Biochemist: How does an antibody grip a site that mixes exposed hydrophobic side chains and bare loop backbone with scattered charges? The target is a thioredoxin from unclassified Candidatus Fermentibacteria, and the binder is an Fv, numbered sequentially along each chain.

Target sequence: MALRKISGKELPAVTAVTDRFSLVDFSATWCGPCKMLHPVLEQVSGEMPDWDFYEIDIDQNQSEAAQYGIRGVPTLIVFKGGKEIDRLVGFRDKPSLLTQLQAIAFSAP

Starting Fv: VH: QVQLQESGPGLVKPSETLSLTCTVSGYFIDEDNYWNWIRQPFGKGLEWMGYINYKGITNFNPSLKNRVTISRDTSKNQFSLKLSSVTAADTAVYYCARLDPDTGLAYWGQGTTVTVSS VL: DIQMTQSPSSLSASVGDRVTITCRASQDVYNSLNWYQQKPGKAPKLLIYYTNKLQSGVPSRFSGSGSGTDYTFTISSLQPEDIATYFCQQTFWPDWTFGGGTKLEIK

The predicted pose of the binder on its target:
Amino acid sequence: MALRKISGKELPAVTAVTDRFSLVDFSATWCGPCKMLHPVLEQVSGEMPDWDFYEIDIDQNQSEAAQYGIRGVPTLIVFKGGKEIDRLVGFRDKPSLLTQLQAIAFSAP
Amino acid sequence: QVQLQESGPGLVKPSETLSLTCTVSGYFIDEDNYWNWIRQPFGKGLEWMGYINYKGITNFNPSLKNRVTISRDTSKNQFSLKLSSVTAADTAVYYCARLDPDTGLAYWGQGTTVTVSS
Amino acid sequence: DIQMTQSPSSLSASVGDRVTITCRASQDVYNSLNWYQQKPGKAPKLLIYYTNKLQSGVPSRFSGSGSGTDYTFTISSLQPEDIATYFCQQTFWPDWTFGGGTKLEIK
């Protein structure tokens, strides 16, 4: 499944799945590092078909960004069963992101 | 080539509202990007005041949010600043600027000086 | 909000000198840090974005480095036209705070 743009209202429903990890990218169109990260997430999503990948624009979803404690962009939050498992802040390239997401999945309860 | 030009009164009395307009040419303000107001008090550094984006969504510096309004008139390709209840501390050069989302604040107006004095 | 502490506040150097200006953020800004030059009576000019990337048309004597909370701006060989005030800015969160500035003068 490719990277899917969602609204903050959709986030509780799409991240509630108990059998899959979800990664949510909190981003903004003013954010250069977010633009650099987008193609990385597209590539990673193709290599991790067992995960679901989403993007939320913080300018259009300001209350949800505050609710999840977003204090800068990009911020990636990993969910499973509606619960935040971990978060990654800032840009990283594809090898680093793959390694970090695999480590998160290995260590998750 | 994007050009920005500030306009408005250079003198404002204390407790009144400061009102400035930025006229944009070479780009449509409702098509893309973020349209900013930044000020520089005399002898001090730069302070970001707020933006209005291409969809009309605004965001303001928390230290000023109760006093700042930013609006736009897309038919004139202009965006405007209002700062209420001004004091001498609001005396500054006021700049409008366009954000380049790939880099930063790359396009600035010339700036306009506003003096708050009775 | 993210506070940016810039040092020194003023600096005097000779033509040809290596000049270094530092900027410290109150929290990690993940390399989302820009540098601007402001000559007297003019608007700021973007020189460096995302820590170390040169804006188009900016001479290669200007550079930036850093990570985490600590960032550095360098002029490798100071030129007479570099008389200006220099500002850092964090762009990680949209309070977009600037450093207090460094006024650079030629001896």

Structural biologist: It has to cover the greasy parts while giving polar groups partners. Here that means target W30, P33, M36 and V89, the loop from R71 to P74, and the charged K35 and D59. Every structure and binding outcome we discuss is computed, not measured. Edits are made on the best design so far, the parent sequence.

Biochemist: VH I57 rests against target D59, and VL Y50 against target P33 and M36. What happens to predicted binding with VH I57F + VL Y50F?

Structural biologist: It is predicted to get much weaker. No reliable complex emerges, so I can't tell whether the added ring or the missing hydroxyl is responsible.

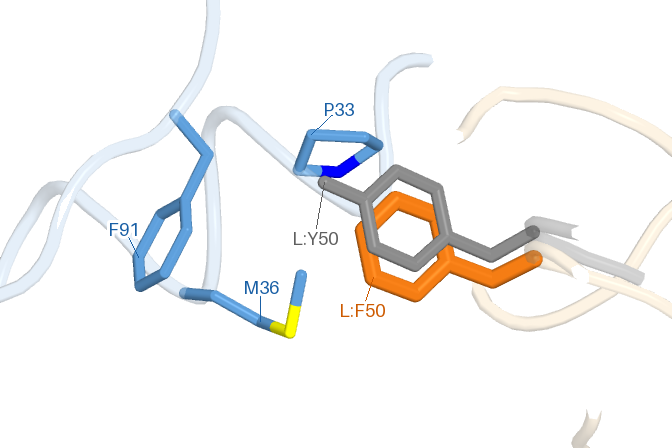
VL Y50F near target P33, M36 and F91, with the old side chain gray, the new one orange and target residues blue. Dashes in these pictures mark polar contacts in a single prediction; the text goes by what most predictions agree on, which may be fewer bonds.

Biochemist: VL Y30 covers target V89 and G90. VL F92 lies along target R71 to V73 and V89, with a backbone hydrogen bond to V73. True or false: VL Y30V + F92D is predicted to bind less well than the parent sequence.

Structural biologist: True, far less well in the prediction, with no dependable pose. A carboxylate probably suits this largely nonpolar patch poorly, though another ring disappears too.

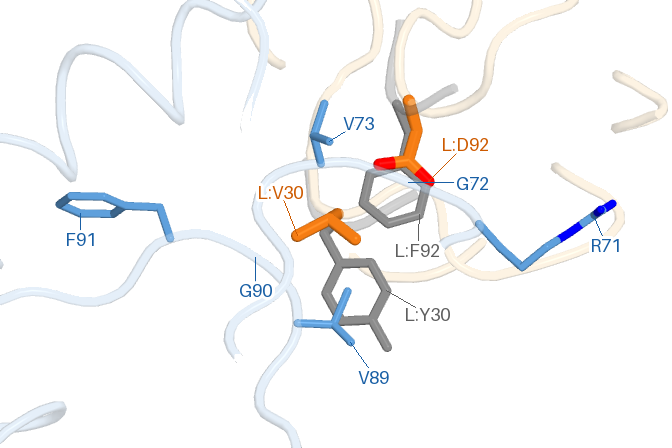
VL Y30V + F92D overlaid on the parent's pose, near target R71 to V73 and V89 to F91.

Biochemist: VH K55 grazes target Q60, and VL W93 contacts target I58, I70, R71 and G72, beside VL F92. Going by its predicted binding, is VH K55Y + VL F92E + W93G worth synthesizing?

Structural biologist: No, it is expected to bind much worse, and its placement is uncertain. Trading adjacent rings for a charge and a glycine may strip too much cover from the target loop.

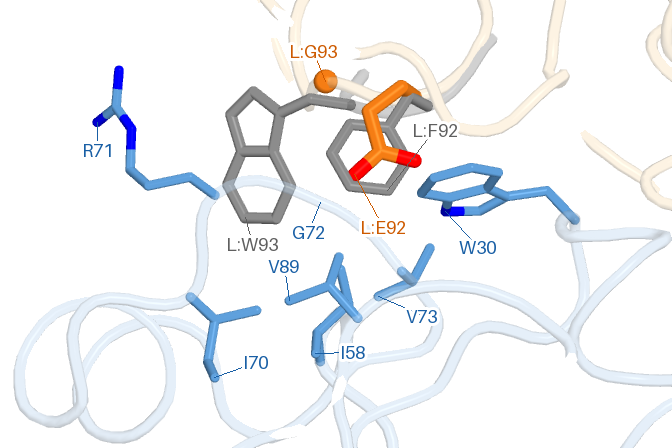
VL F92E + W93G overlaid on the parent's pose, near target I58, I70 to V73 and V89.

Biochemist: VH L99 touches target W30, and VH I57 target D59. What does VH I57K + L99Y do?

Structural biologist: Predicted binding weakens. The lysine hardly reaches D59. The new tyrosine packs on W30 and hydrogen-bonds to its backbone, which VH Y34 now bonds to as well. But VH Y34 and Y51 lose their bonds to D59, and VL F92 its bond to V73, which may outweigh the gains.

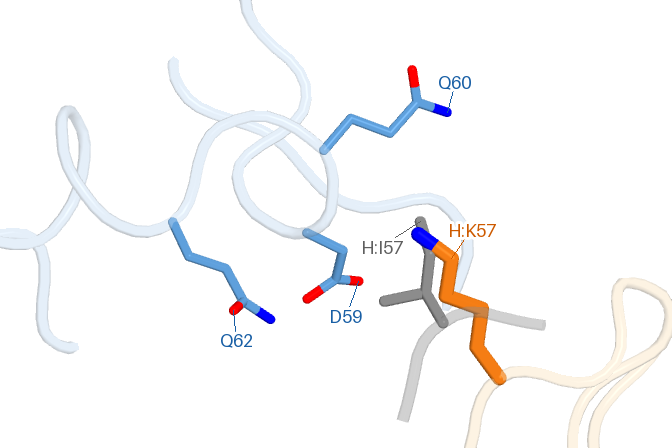
VH I57K near target D59, Q60 and Q62.

Biochemist: VH T58 skims target Q62, VL P94 meets target W30, and VL Y30 covers target V89 and G90. True or false: VH T58Y + VL Y30N + P94S is expected to bind less well.

Structural biologist: True, as modelled. The tyrosine still only skims Q62. The asparagine keeps G90 and bonds to the target F91 backbone but gives up V89. The serine swaps W30 for a backbone bond to target R71. VH Y51 gains W30, while VL W93 loses target I70. Lost hydrophobic contact could be the cost.

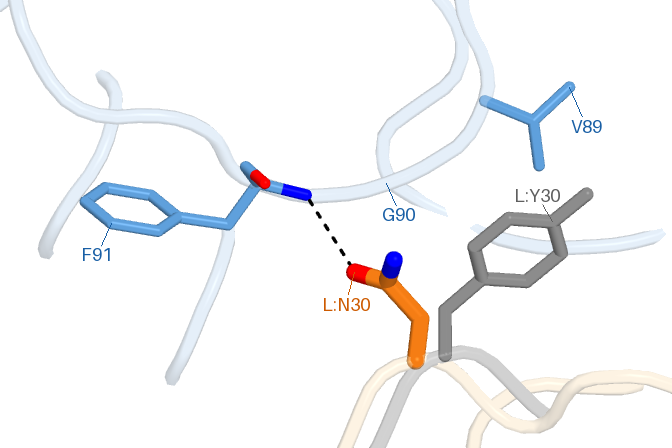
VL Y30N near target V89, G90 and F91.

Biochemist: VL W96 also touches target W30, while VL Y50 covers target P33 and M36, and VL F92 the loop. Is VL Y50L + F92M + W96Y worth making?

Structural biologist: No, it is expected to bind much more weakly. No convincing pose forms. These replacements remain largely hydrophobic, so shape may matter as well as greasiness.

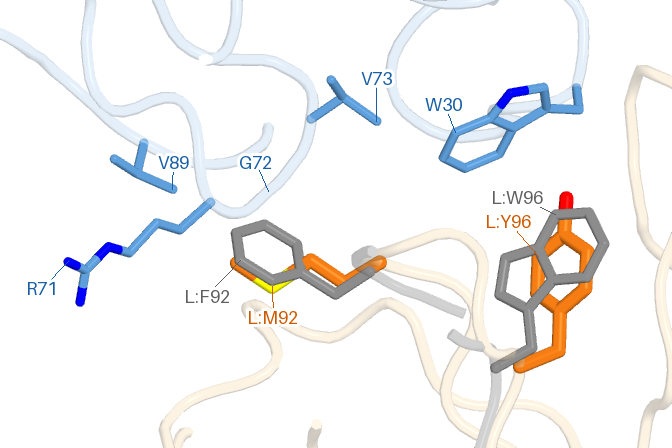
VL F92M + W96Y near target W30, R71 to V73 and V89.

Biochemist: VL S32 brushes target P33, and VH L99 sits on target W30. What happens with VH L99P + VL S32R?

Structural biologist: Predicted binding falls sharply, without a trustworthy complex. Proline might distort CDR-H3, or arginine might crowd the surface near P33.

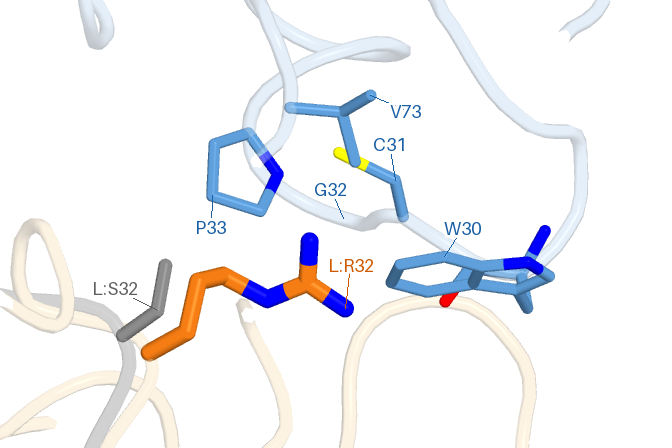
VL S32R overlaid on the parent's pose, near target W30 to P33 and V73.

Biochemist: VL W93 spans target I58 and I70 to G72, and VL P94 meets target W30. True or false: VL W93Y + P94G is predicted to bind less well.

Structural biologist: False; it is predicted to bind far better, and becomes the parent sequence. The tyrosine packs only on target R71, the glycine just grazes it, and VL Q27 gains a hydrogen bond to it. That reduced packing doesn't explain the gain; perhaps a smaller ring and freer backbone let CDR-L3 settle more comfortably.

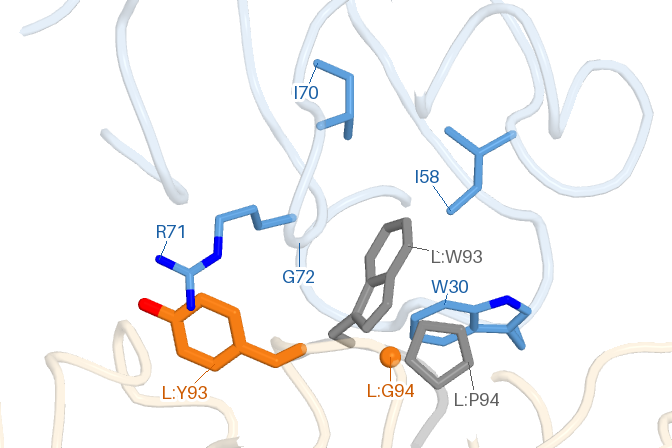
VL W93Y + P94G near target W30, I58 and I70 to G72.

Biochemist: Besides that VL Q27 bond, VH D102 forms a salt bridge with target K35, and VL F92 now contacts target G72, V73 and V89. Is VH D102W + VL Q27E + F92V worth synthesizing?

Structural biologist: No, its computed binding is much worse, with no credible pose. Glutamate could in principle pair with R71, but losing the salt bridge or the phenyl ring may cost more.

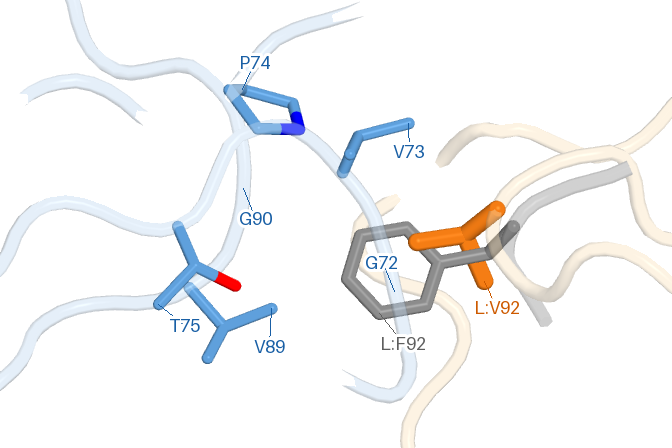
VL F92V near target G72 to T75, V89 and G90.

Biochemist: VH Y34 packs on target W30 and hydrogen-bonds to target T29 and D59. With VL F92 still on the loop and V89, what does VH Y34F + VL F92Y do?

Structural biologist: Binding is predicted to weaken. VH F34 packs on T29 and W30 without those bonds. VL Y92 leaves V89, packs along target G72 to P74, and bonds to their backbone and to T75. Burying a hydroxyl there may cost more than it returns, but neither edit is tested alone.

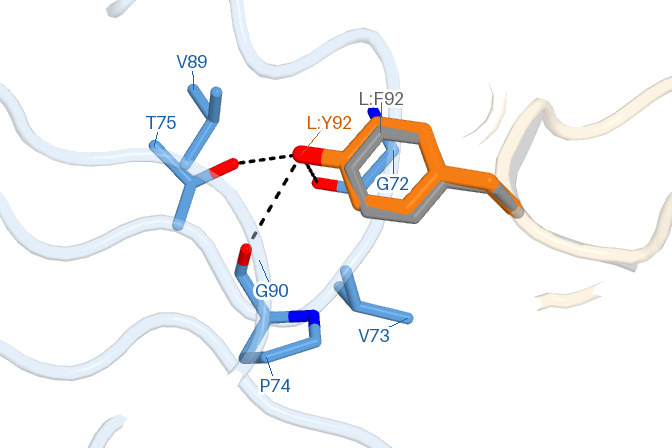
VL F92Y near target G72 to T75, V89 and G90.

Biochemist: VL Y93 leans on target R71, and VH Y34 on target T29, W30 and D59. True or false: VH Y34R + VL Y93A is expected to bind less well.

Structural biologist: True, by a wide predicted margin, and the pose is unresolved. Arginine may be a poor neighbour for W30 here despite the nearby D59, and alanine offers R71 little cover.

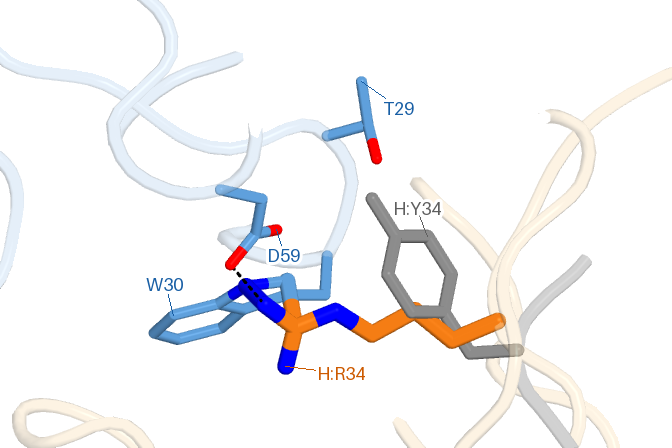
VH Y34R near target T29, W30 and D59.

Biochemist: VH Y51 now packs on and bonds to target W30 and D59, VH T58's backbone bonds to target Q62, and VL W96 touches W30. Is VH Y51H + T58S + VL W96M worth making?

Structural biologist: No, predicted binding is far worse. Histidine and methionine both reach W30, but the position 51 hydrogen bonds vanish and serine only grazes Q62. VH N59 picks up bonds to target D59 and Q62, apparently too little compensation.

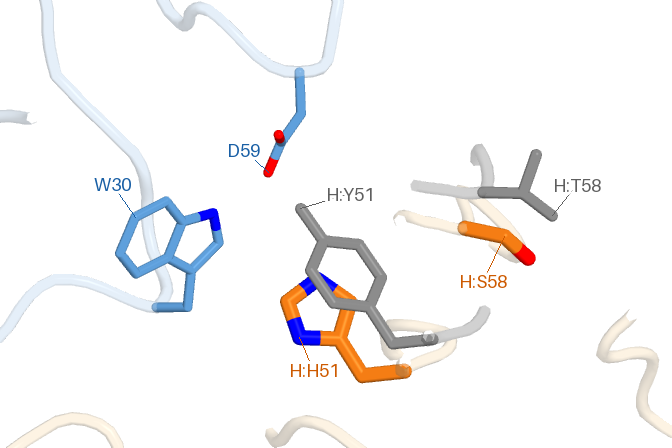
VH Y51H + T58S with target W30 and D59.

Biochemist: VH Y54 brushes target T29, VL G94 brushes target R71, and VL D95 has no consistent contact. What happens with VH Y54F + VL G94L + D95P?

Structural biologist: Predicted binding improves, giving a new parent sequence. The leucine packs on target W30 and makes a backbone bond to R71. The phenylalanine still only brushes T29, and the proline stays off the target, though it may stiffen the loop. VH Y34, VL F92 and VL Y93 gain packing on target D59, G90 and G72 respectively, while VL Q27 loses its bond. Better enclosure of W30 plausibly helps.

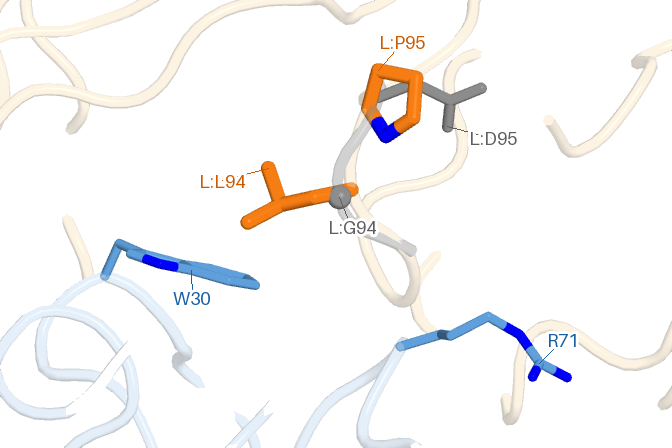
VL G94L + D95P near target W30 and R71.

Biochemist: VH Y34 packs on target T29, W30 and D59, bonding to T29 and D59, while VH K55 grazes target Q60. True or false: VH Y34V + K55E is predicted to bind less well.

Structural biologist: False; it is predicted to bind better and becomes the parent sequence. Valine keeps only W30, glutamate hydrogen-bonds to Q60, and VH F54 now packs on T29. So the tyrosine's bonds look dispensable here. A negative charge near target D59 isn't an obvious advantage, but the Q60 bond or the repacking may account for the gain.

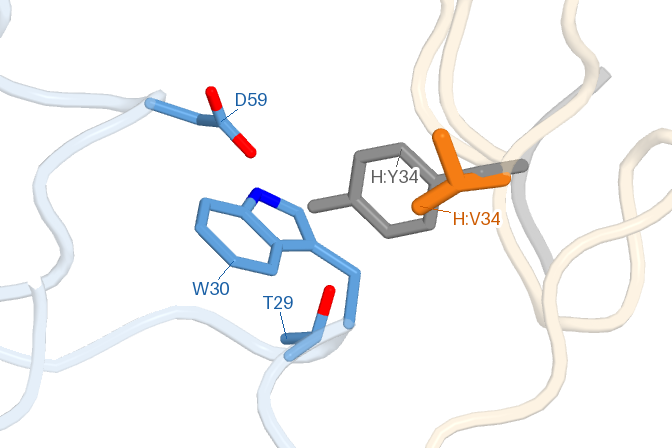
VH Y34V near target T29, W30 and D59.

Biochemist: VH I57 lies on target D59 and Q60, VL W96 on target W30, and VL K53 makes no lasting contact. Is VH I57L + VL K53R + W96Y worth synthesizing?

Structural biologist: No, it is expected to bind much worse. Leucine and tyrosine keep the same partners, and arginine just reaches target M36. The contacts don't explain the drop.

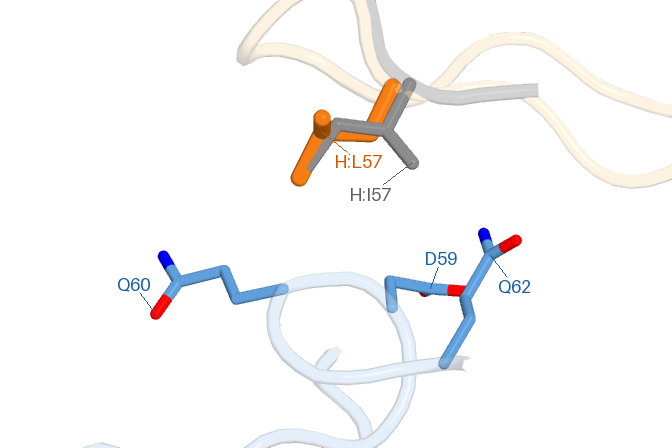
VH I57L near target D59, Q60 and Q62.

Biochemist: VH P101 packs on target W30 and makes a backbone bond to target G32, while VL K53 stays clear. What happens with VH P101E + VL K53D?

Structural biologist: Predicted binding is roughly unchanged, so the parent sequence stays. Glutamate trades both contacts for a salt bridge to target K35, seemingly an even exchange, and aspartate remains off the target.

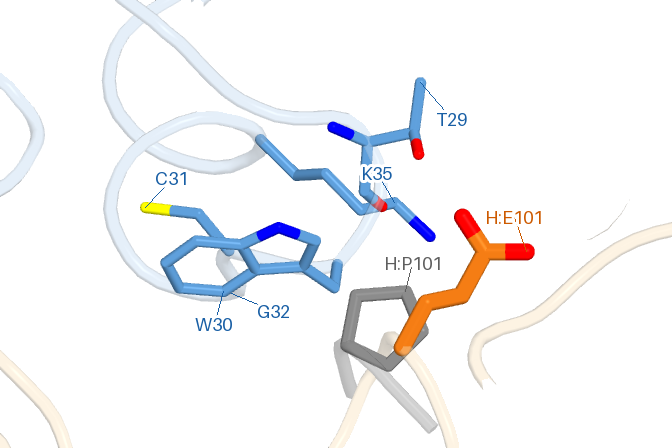
VH P101E near target T29 to G32 and K35.

Biochemist: Which design comes out best overall?

Structural biologist: The one carrying VH Y34V + Y54F + K55E and VL W93Y + P94L + D95P. It has a confidently modelled interface and is predicted to bind far better than the start.

Final Fv: VH: QVQLQESGPGLVKPSETLSLTCTVSGYFIDEDNVWNWIRQPFGKGLEWMGYINFEGITNFNPSLKNRVTISRDTSKNQFSLKLSSVTAADTAVYYCARLDPDTGLAYWGQGTTVTVSS VL: DIQMTQSPSSLSASVGDRVTITCRASQDVYNSLNWYQQKPGKAPKLLIYYTNKLQSGVPSRFSGSGSGTDYTFTISSLQPEDIATYFCQQTFYLPWTFGGGTKLEIK

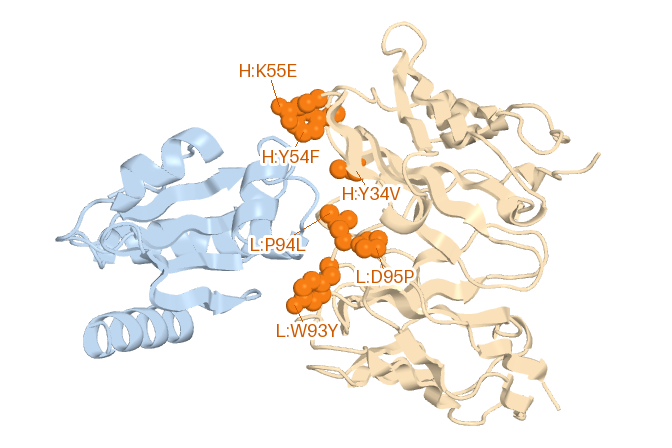
The whole final complex, with the target pale blue, the binder pale orange and side chains that differ from the start as orange spheres.

Biochemist: So what does this target want?

Structural biologist: The predictions favor a hydrophobic enclosure for target W30, built from VH V34, Y51, L99 and P101 with VL L94 and W96. They favor aromatics at VL 92 and 93 along the target's R71 to V73 loop, backbone bonds to that loop from VL 92 and 94, and tyrosines at VL 30 and 50 over target V89 and P33/M36. Polar partners belong around the edge: VH Y51 for target D59, VH E55 for Q60, VH T58's backbone for Q62 and an acid at VH 102 for K35.

They disfavor charges at VL 92 or VH 34, and every variant replacing VL F92, VL W96 or VH I57 fares worse, even with conservative substitutions. Those edits always come with others, so individual blame is uncertain. Avoid chasing hydrogen bonds or bulk for their own sake, since the favored design has smaller side chains than the start at both VH 34 and VL 93.